Scientist: The target is a bacterial zinc finger protein: MAVELKEMVCITCPLGCRLELEIENGDIKAVYHHSCKRGIEYARQEYYDPRRMVTATASIEHGVMKRIPVRTSEPIPIKHINALLNAIYRLQLEAPLQIGTPVIRNFAGTGIDVITTRNLETIEEGC

The starting nanobody, numbered sequentially along its chain, is: DVQLQASGGGSVQAGGSLRLSCVASQNDLLGYQVGWYRQVPGSQRERVALINFDNTYYAGSVEGRFTISRDNAKNSIYLQMNNLKPEDSAVYYCRALGLPEYWGQGTQVTVSS

Co-folded model of the target and the binder:
Amino acid sequence: MAVELKEMVCITCPLGCRLELEIENGDIKAVYHHSCKRGIEYARQEYYDPRRMVTATASIEHGVMKRIPVRTSEPIPIKHINALLNAIYRLQLEAPLQIGTPVIRNFAGTGIDVITTRNLETIEEGC
Amino acid sequence: DVQLQASGGGSVQAGGSLRLSCVASQNDLLGYQVGWYRQVPGSQRERVALINFDNTYYAGSVEGRFTISRDNAKNSIYLQMNNLKPEDSAVYYCRALGLPEYWGQGTQVTVSS
């Protein structure tokens, strides 16, 4: 019998309650509420489908800056983060772009986009 | 692997019009910033027009004369070029930005005075 105890901090309340998860054969058997009863749903989400907002920069040509900041539209499953960062690294965008512009859509079928987080103007050459 | 094929070029007198087409061989263009570039031999390719969903950009030299548009059902983008000038003569390329290295073959536009 492979039983494992896992600790996590619940971030759904300001007290930061400490949770204890009893894991058997990869499944949650029990969630112990040492400090907070509201953490069961948080523990299940975090254990079975952990997600994170991802921020990064992408390369952009002809802009007032050479990189433009981007983020995911929603938290993305952790299992996709490495592939997502590689996709962002490969981007070669072109100024101008407006804030909130999707530059990658529906990444890996998740329904989650990568969007710009600022306006970035183009450099005009000469008069 | 996305390949873009530009077509619709040709010869026209100054003041004339042409409509360029660009068809992607695979994949939906909706998720990319796409656009038209042009190149005269010995020069770098220059931006002509870009479209990202509903947002458009035009180079100052073509603004008011050229119109970029997209047909998502046909996986295509278009460039309507009006009031053409000899300095518009170039090979025109389409590109899906974010997918470098896939310029495709261009289409020659020649405007005679």
């Amino acid at each position: 019998m492979a039983v494992e105890l896992k600790e996590m901090v619940c971030i759904t309340c300001p007290l930061g309650c400490r949770l204890e998860l009893e894991i058997e054969n990869g499944d949650i058997k029990a969630v112990y509420h040492h400090s907070c009863k509201r953490g069961i749903e948080y523990a299940r989400q975090e254990y079975y489908d952990p997600r994170r907002m991802v921020t990064a920069t992408a390369s952009i040509e002809h802009g007032v800056m050479k990189r433009i900041p981007v983020r995911t539209s929603e938290p993305i499953p952790i299992k996709h983060i490495n592939a997502l960062l590689n996709a962002i690294y490969r981007l070669q965008l072109e100024a101008p772009l407006q804030i909130g512009t999707p530059v990658i859509r529906n990444f890996a079928g998740t329904g989650i986009d990568v969007i710009t987080t600022r306006n970035l103007e183009t450099i005009e050459e000469g008069c | 692997d996305v390949q873009l094929q530009a077509s619709g070029g040709g010869s026209v007198q100054a003041g004339g019009s042409l409509r360029l087409s660009c068809v992607a061989s695979q994949n939906d263009l909706l998720g990319y910033q796409v656009g038209w570039y042009r190149q005269v031999p010995g020069s770098q390719r220059e931006r002509v027009a870009l479209i990202n969903f509903d947002n458009t950009y035009y180079a100052g030299s073509v603004e008011g004369r050229f119109t970029i548009s997209r047909d998502n059902a046909k996986n295509s983008i278009y460039l309507q070029m009006n009031n053409l000038k000899p300095e518009d003569s170039a090979v025109y390329y389409c590109r899906a930005l974010g997918l470098p290295e896939y310029w495709g073959q261009g289409t020659q536009v020649t405007v005679s005075s």

All structures and binding effects here are predicted by computation, not measured.

The first step changes the binder's CDR2 loop, L to P at position 50 and F to Y at position 53. What happens?

Colleague: Binder L50 rests against target E94, and F53 against target P102 and R105. Computed binding goes down. The variant cannot be placed reliably, so its contacts are unknown. Proline may distort the backbone, but either mutation could be responsible.

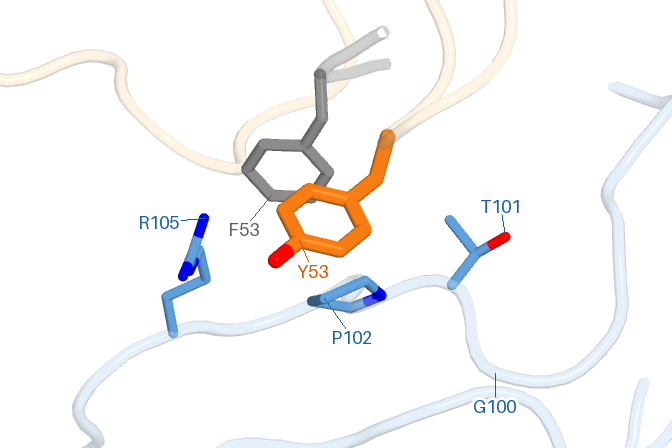
F to Y at position 53, overlaid on the earlier pose, with the old side chain gray, the new one orange, and target T101, P102 and R105 blue. Dashes in these pictures mark polar contacts in a single prediction; a bond that most other predictions lack is treated as absent in the text.

Scientist: What about L to I at position 50 with L to Y at position 97, in CDR3?

Colleague: Both binder leucines touch target E94. The pair scores below the starting design and gives no dependable pose. The space around E94 may suit leucine's shape better than isoleucine's earlier branch or tyrosine's ring.

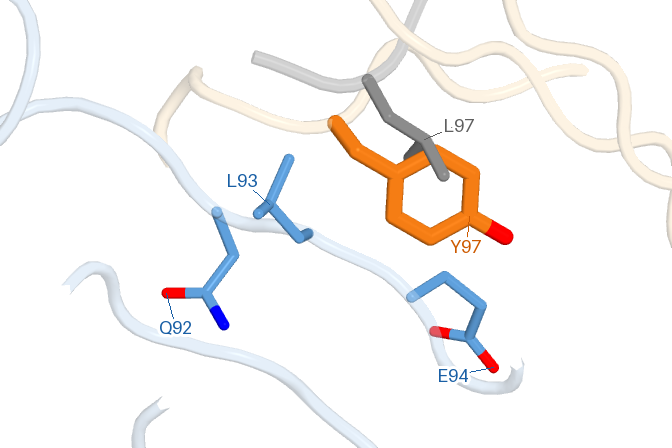
L to Y at position 97, with target Q92, L93 and E94.

Scientist: And G to R at position 31, in CDR1, with R to K at position 95, in CDR3?

Colleague: Binder G31 grazes target V103, I104 and R105, while R95 brushes target Q92 and E94. The mutations are predicted to weaken binding. The pose is uncertain, though an arginine near target R105 could bring like charges together.

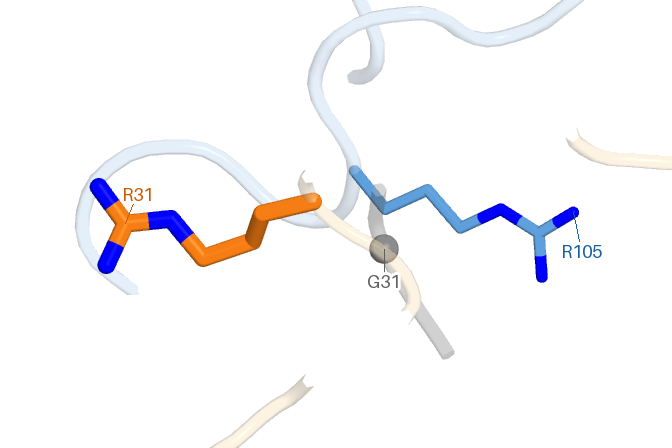
G to R at position 31, with target R105.

Scientist: How does Y to T at position 57 fare alone?

Colleague: This CDR2 tyrosine lies against target P96. The variant is inferior by the score. No trustworthy pose emerges, but aromatic rings stack well on proline, and threonine is probably too short to replace that surface.

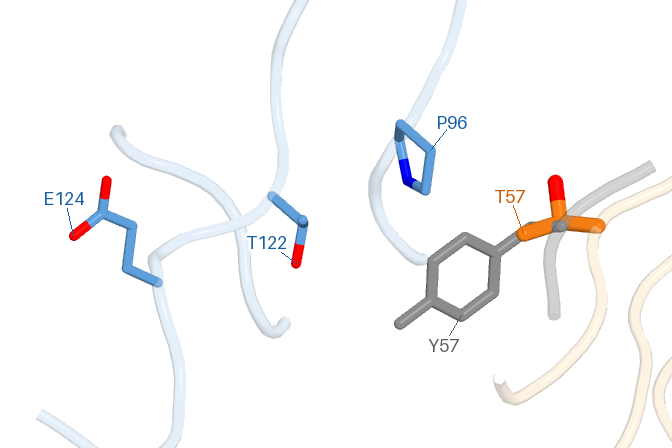
Y to T at position 57, with target P96, T122 and E124.

Scientist: What does F to L at position 53 do?

Colleague: The phenylalanine contacts target P102 and R105. The mutation is predicted to be about neutral, so the starting design remains the running best. Leucine keeps P102 and gives up R105, suggesting that the ring is dispensable here.

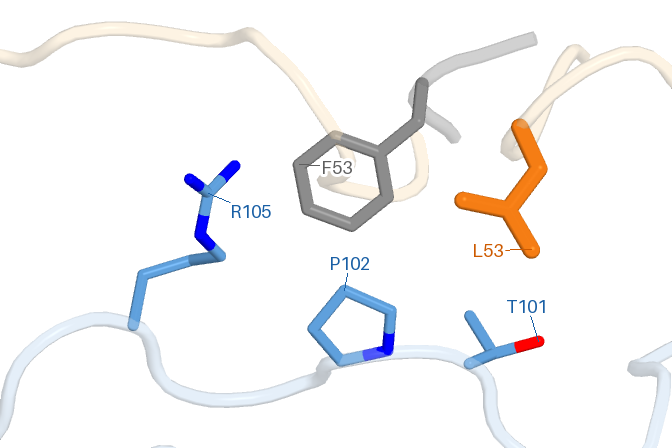
F to L at position 53, with target T101, P102 and R105.

Scientist: And next door, N to S at position 52?

Colleague: Binder N52 sits against target T101. Computed binding goes up, making this the running best. Serine hydrogen-bonds to the backbone of target P96. Binder F53 shifts from target P102 and R105 to target L97 and T101, and binder R95 gains a salt bridge to target E94. The smaller side chain may let the interface settle differently.

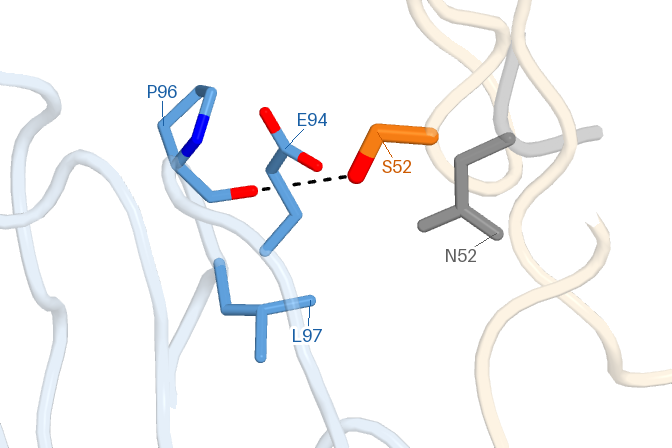
N to S at position 52, with the old binder overlaid on the new pose beside target E94, P96 and L97.

Scientist: With S52 in place, what about G to M at position 98 and E to N at position 101?

Colleague: Both CDR3 residues meet target Q92, G98 through a hydrogen bond between backbones. The pair is predicted to be deleterious. Methionine reaches target L91 but loses that bond, N101 only skims Q92, and binder L99 leaves target A87 and R90. A side chain at 98 may push the backbones apart, though its effect is not isolated.

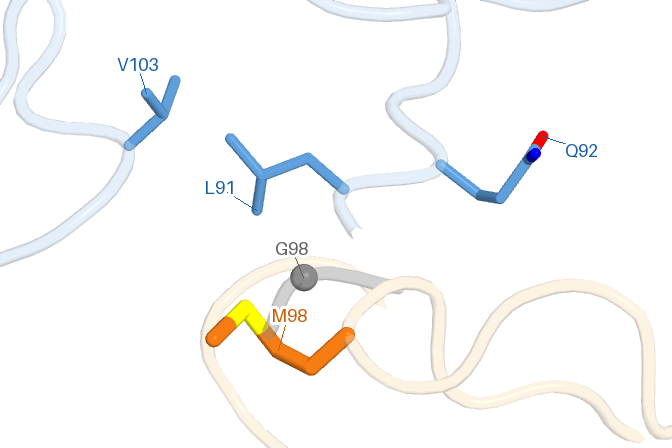
G to M at position 98, with target L91, Q92 and V103.

Scientist: Next come Q to T at position 33, L to E at position 50 and Y to F at position 57. What follows?

Colleague: Binder Q33, in CDR1, lies against target E94 and hydrogen-bonds to its backbone. L50 also touches E94, and Y57 meets target P96. This variant scores far below the running best, with no reliable placement. Threonine may fall short of the backbone, and glutamate may repel E94.

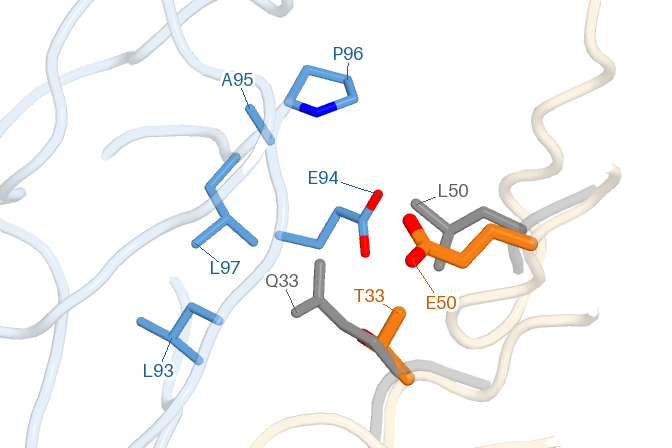
Q to T at position 33 and L to E at position 50, overlaid on the earlier pose beside target L93 through L97.

Scientist: What about G to F at position 31 with S to N at position 52?

Colleague: Binder G31 grazes target R105, and S52 bonds to the backbone of target P96. Computed binding goes down. Phenylalanine finds no lasting partner, and asparagine only brushes target P96 and L97. Binder G98 and E101 also lose their hold on target Q92, which suggests a shift reaching into CDR3.

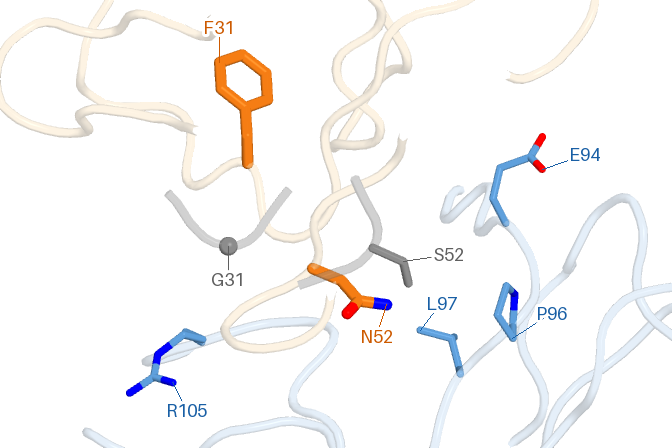
S to N at position 52 and G to F at position 31, with target E94, P96, L97 and R105.

Scientist: And S to R at position 52 with G to A at position 98?

Colleague: The old residues hydrogen-bond to the target backbone, at P96 and Q92 respectively. This step is predicted to weaken binding greatly. Its contacts cannot be assigned, but both mutations add bulk where a close approach may matter.

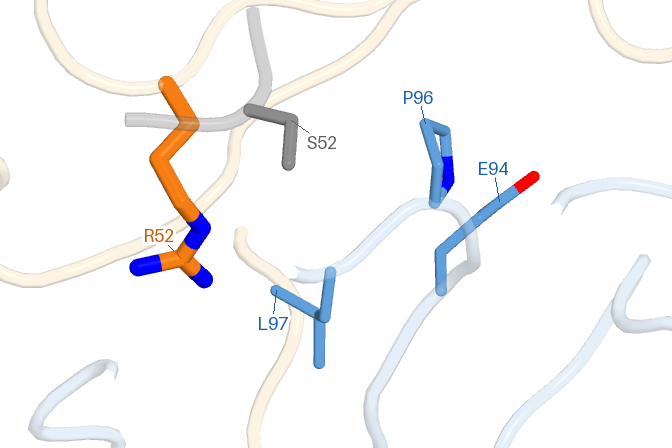
S to R at position 52, overlaid on the earlier pose beside target E94, P96 and L97.

Scientist: What does Q to L at position 33 do by itself?

Colleague: Glutamine touches target E94 and bonds to its backbone. Computed binding goes down sharply, and the pose becomes uncertain. Leucine's side chain cannot hydrogen-bond, so the polar amide probably matters.

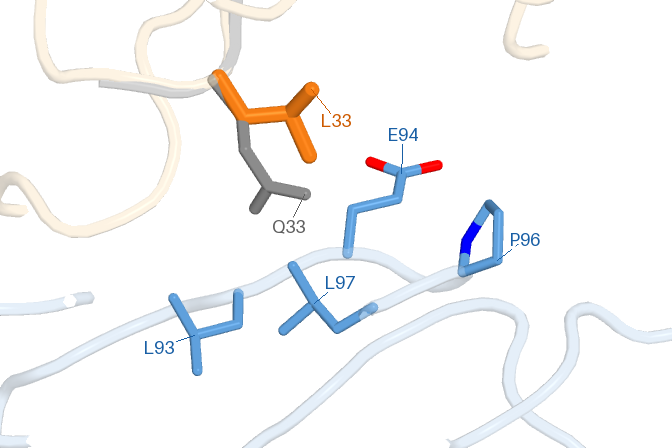
Q to L at position 33, overlaid on the earlier pose beside target L93, E94, P96 and L97.

Scientist: How about N to T at position 55, L to I at position 99 and P to G at position 100?

Colleague: Binder N55, in CDR2, has no consistent partner. In CDR3, L99 lies against target A87, R90 and L91, around a helix end, and P100 grazes R90. The variant is superior by the score, and all three mutations carry forward. Isoleucine contacts target R90 and I104, T55 brushes target Q98, and G100 skims target R90 and Q92, while binder E101 loses its Q92 contact. Glycine's flexibility may help seat the isoleucine, but no single mutation can take the credit.

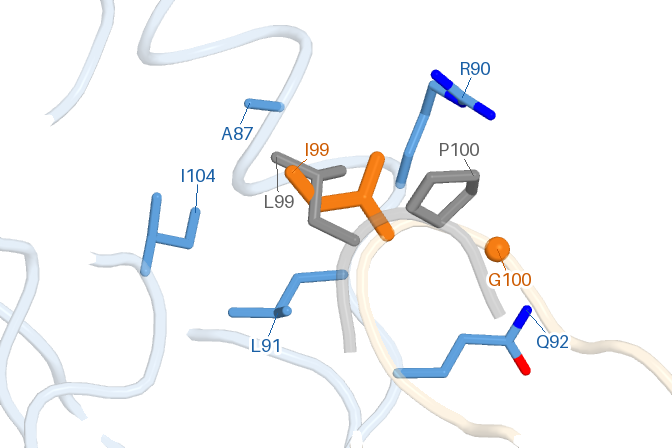
L to I at position 99 and P to G at position 100, with target A87, R90, L91, Q92 and I104.

Scientist: On that design, what about L to Y at position 97 alone?

Colleague: Binder L97 now nestles against target Q92, L93 and E94. The mutation is predicted to be strongly deleterious. Tyrosine touches E94 and hydrogen-bonds to it, but loses Q92 and L93. The added bond apparently cannot replace leucine's fit.

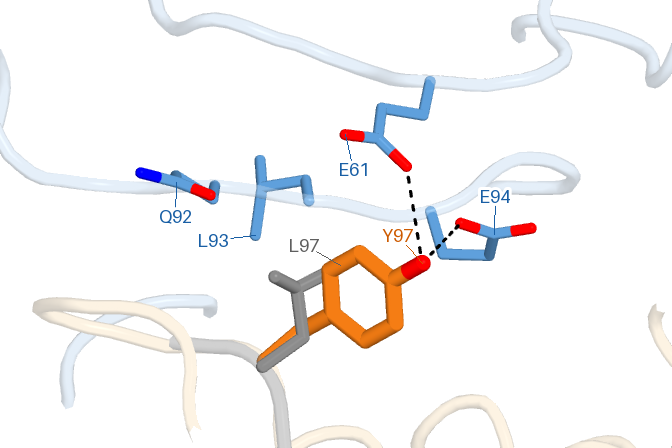
L to Y at position 97, with target E61, Q92, L93 and E94.

Scientist: And Y to P at position 32, in CDR1, with S to N at position 52?

Colleague: Binder Y32 makes no persistent target contact, while S52 bonds to the backbone of target P96. The pair is far inferior by the score. Proline finds no partner either, while asparagine touches target E94 and bonds to the backbones of E94 and P96. Binder Q33 gains a bond to target Q92's backbone, and F53 meets target L93. However, Q33 no longer rests against E94, the binder's framework Y37 loses its hydrogen bond to E94, and binder L97 leaves L93. This rearrangement may cost more than the new bonds return.

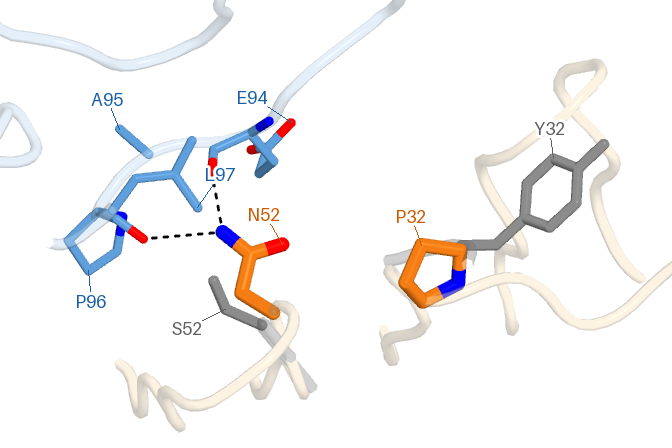
S to N at position 52 and Y to P at position 32, with target E94 through L97.

Scientist: What happens with F to S at position 53 and T to P at position 56?

Colleague: Binder F53 contacts target L97, T101 and V103, whereas T56 has no regular partner. The variant scores above the running best and replaces it. Serine only grazes target T101 and P102, and proline makes no stable contact. Binder Q33 gains target L97, but framework R47 leaves target H62, and S52 loses its bond to target P96. These contacts do not explain the gain, although proline might stiffen CDR2 helpfully.

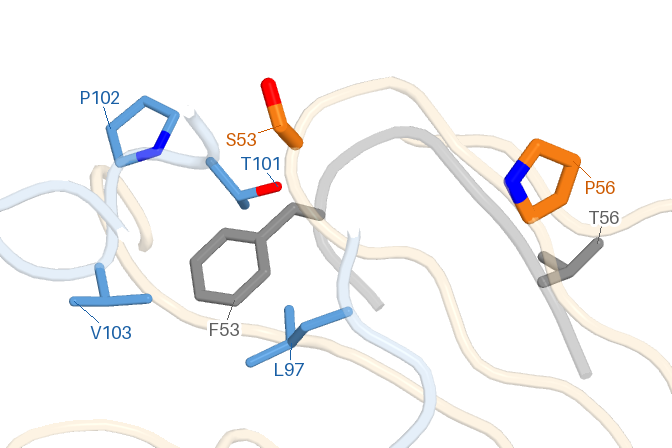
F to S at position 53 and T to P at position 56, with target L97, T101, P102 and V103.

Scientist: What about S to N at position 52, R to I at position 95 and G to L at position 98?

Colleague: Binder S52 now lightly touches target P96, L97 and T101. R95 forms a salt bridge with target E94, and G98 pairs with the backbone of target Q92. Computed binding goes down steeply, and no credible pose results. Isoleucine cannot keep the salt bridge, and the other mutations may crowd the interface.

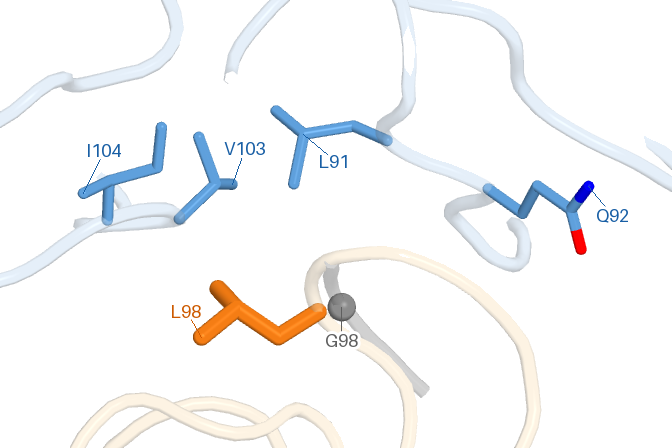
G to L at position 98, with target L91, Q92, V103 and I104.

Scientist: And Y to P at position 32 on its own?

Colleague: The tyrosine still has no lasting contact with the target. Replacing it is predicted to weaken binding. Proline reaches target V103, but binder R47 and Y57 lose target T122, and L50 loses target E94. Constraining the CDR1 backbone may shift how the whole binder sits.

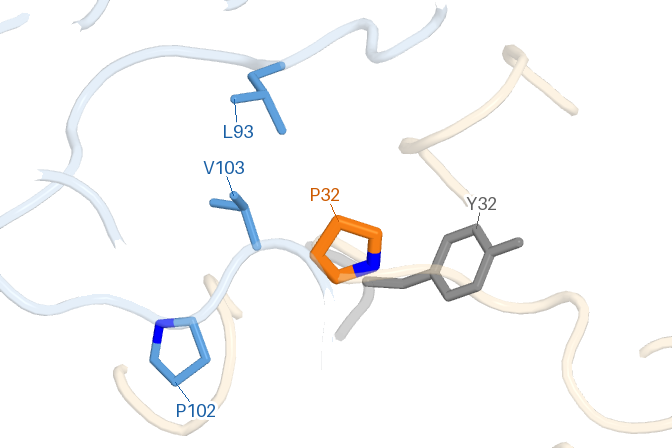
Y to P at position 32, with target L93, P102 and V103.

Scientist: Which design is best overall?

Colleague: The one carrying S52, S53, T55, P56, I99 and G100. It scores far above the start, with moderate confidence in its predicted interface. Its sequence is: DVQLQASGGGSVQAGGSLRLSCVASQNDLLGYQVGWYRQVPGSQRERVALISSDTPYYAGSVEGRFTISRDNAKNSIYLQMNNLKPEDSAVYYCRALGIGEYWGQGTQVTVSS

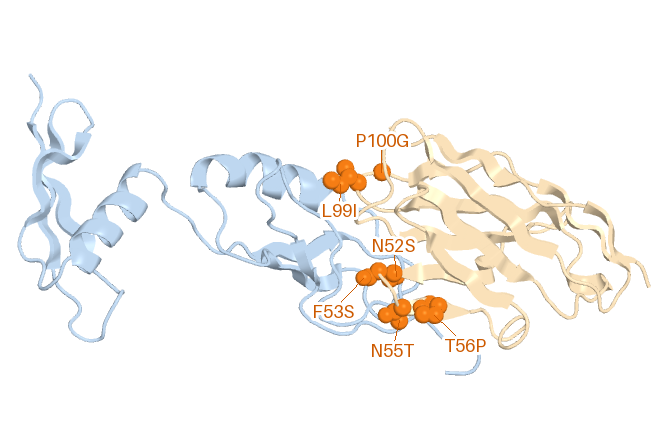
The whole final complex, with the target pale blue, the binder pale orange and side chains that differ from the start as orange spheres.

Scientist: So what does this target want from a binder?

Colleague: The predictions favor surrounding target E94 with complementary chemistry. Binder R47 and R95 supply positive charge, L50 and L97 supply aliphatic surface, and the amide of Q33 bonds to its backbone. R47 also hydrogen-bonds to target T122 and the backbone of A95.

Around that core, they favor an aromatic ring at binder position 57 against target P96, glycine at 98 pairing with target Q92's backbone, and a small serine at 52. Position 53 needs no ring. In the final model, binder I99 meets target R90 and I104, and T55 hydrogen-bonds to target Q98, though these two, like S53, P56 and G100, are supported only in combination.

The predictions disfavor leucine at binder position 33, threonine at 57, tyrosine at 97 and proline at 32. Combined mutations also caution, less directly, against bulk at 52 or 98 and against replacing G31, L50 or R95. An added contact tends not to help computed binding when it displaces those already made along target Q92 to E94.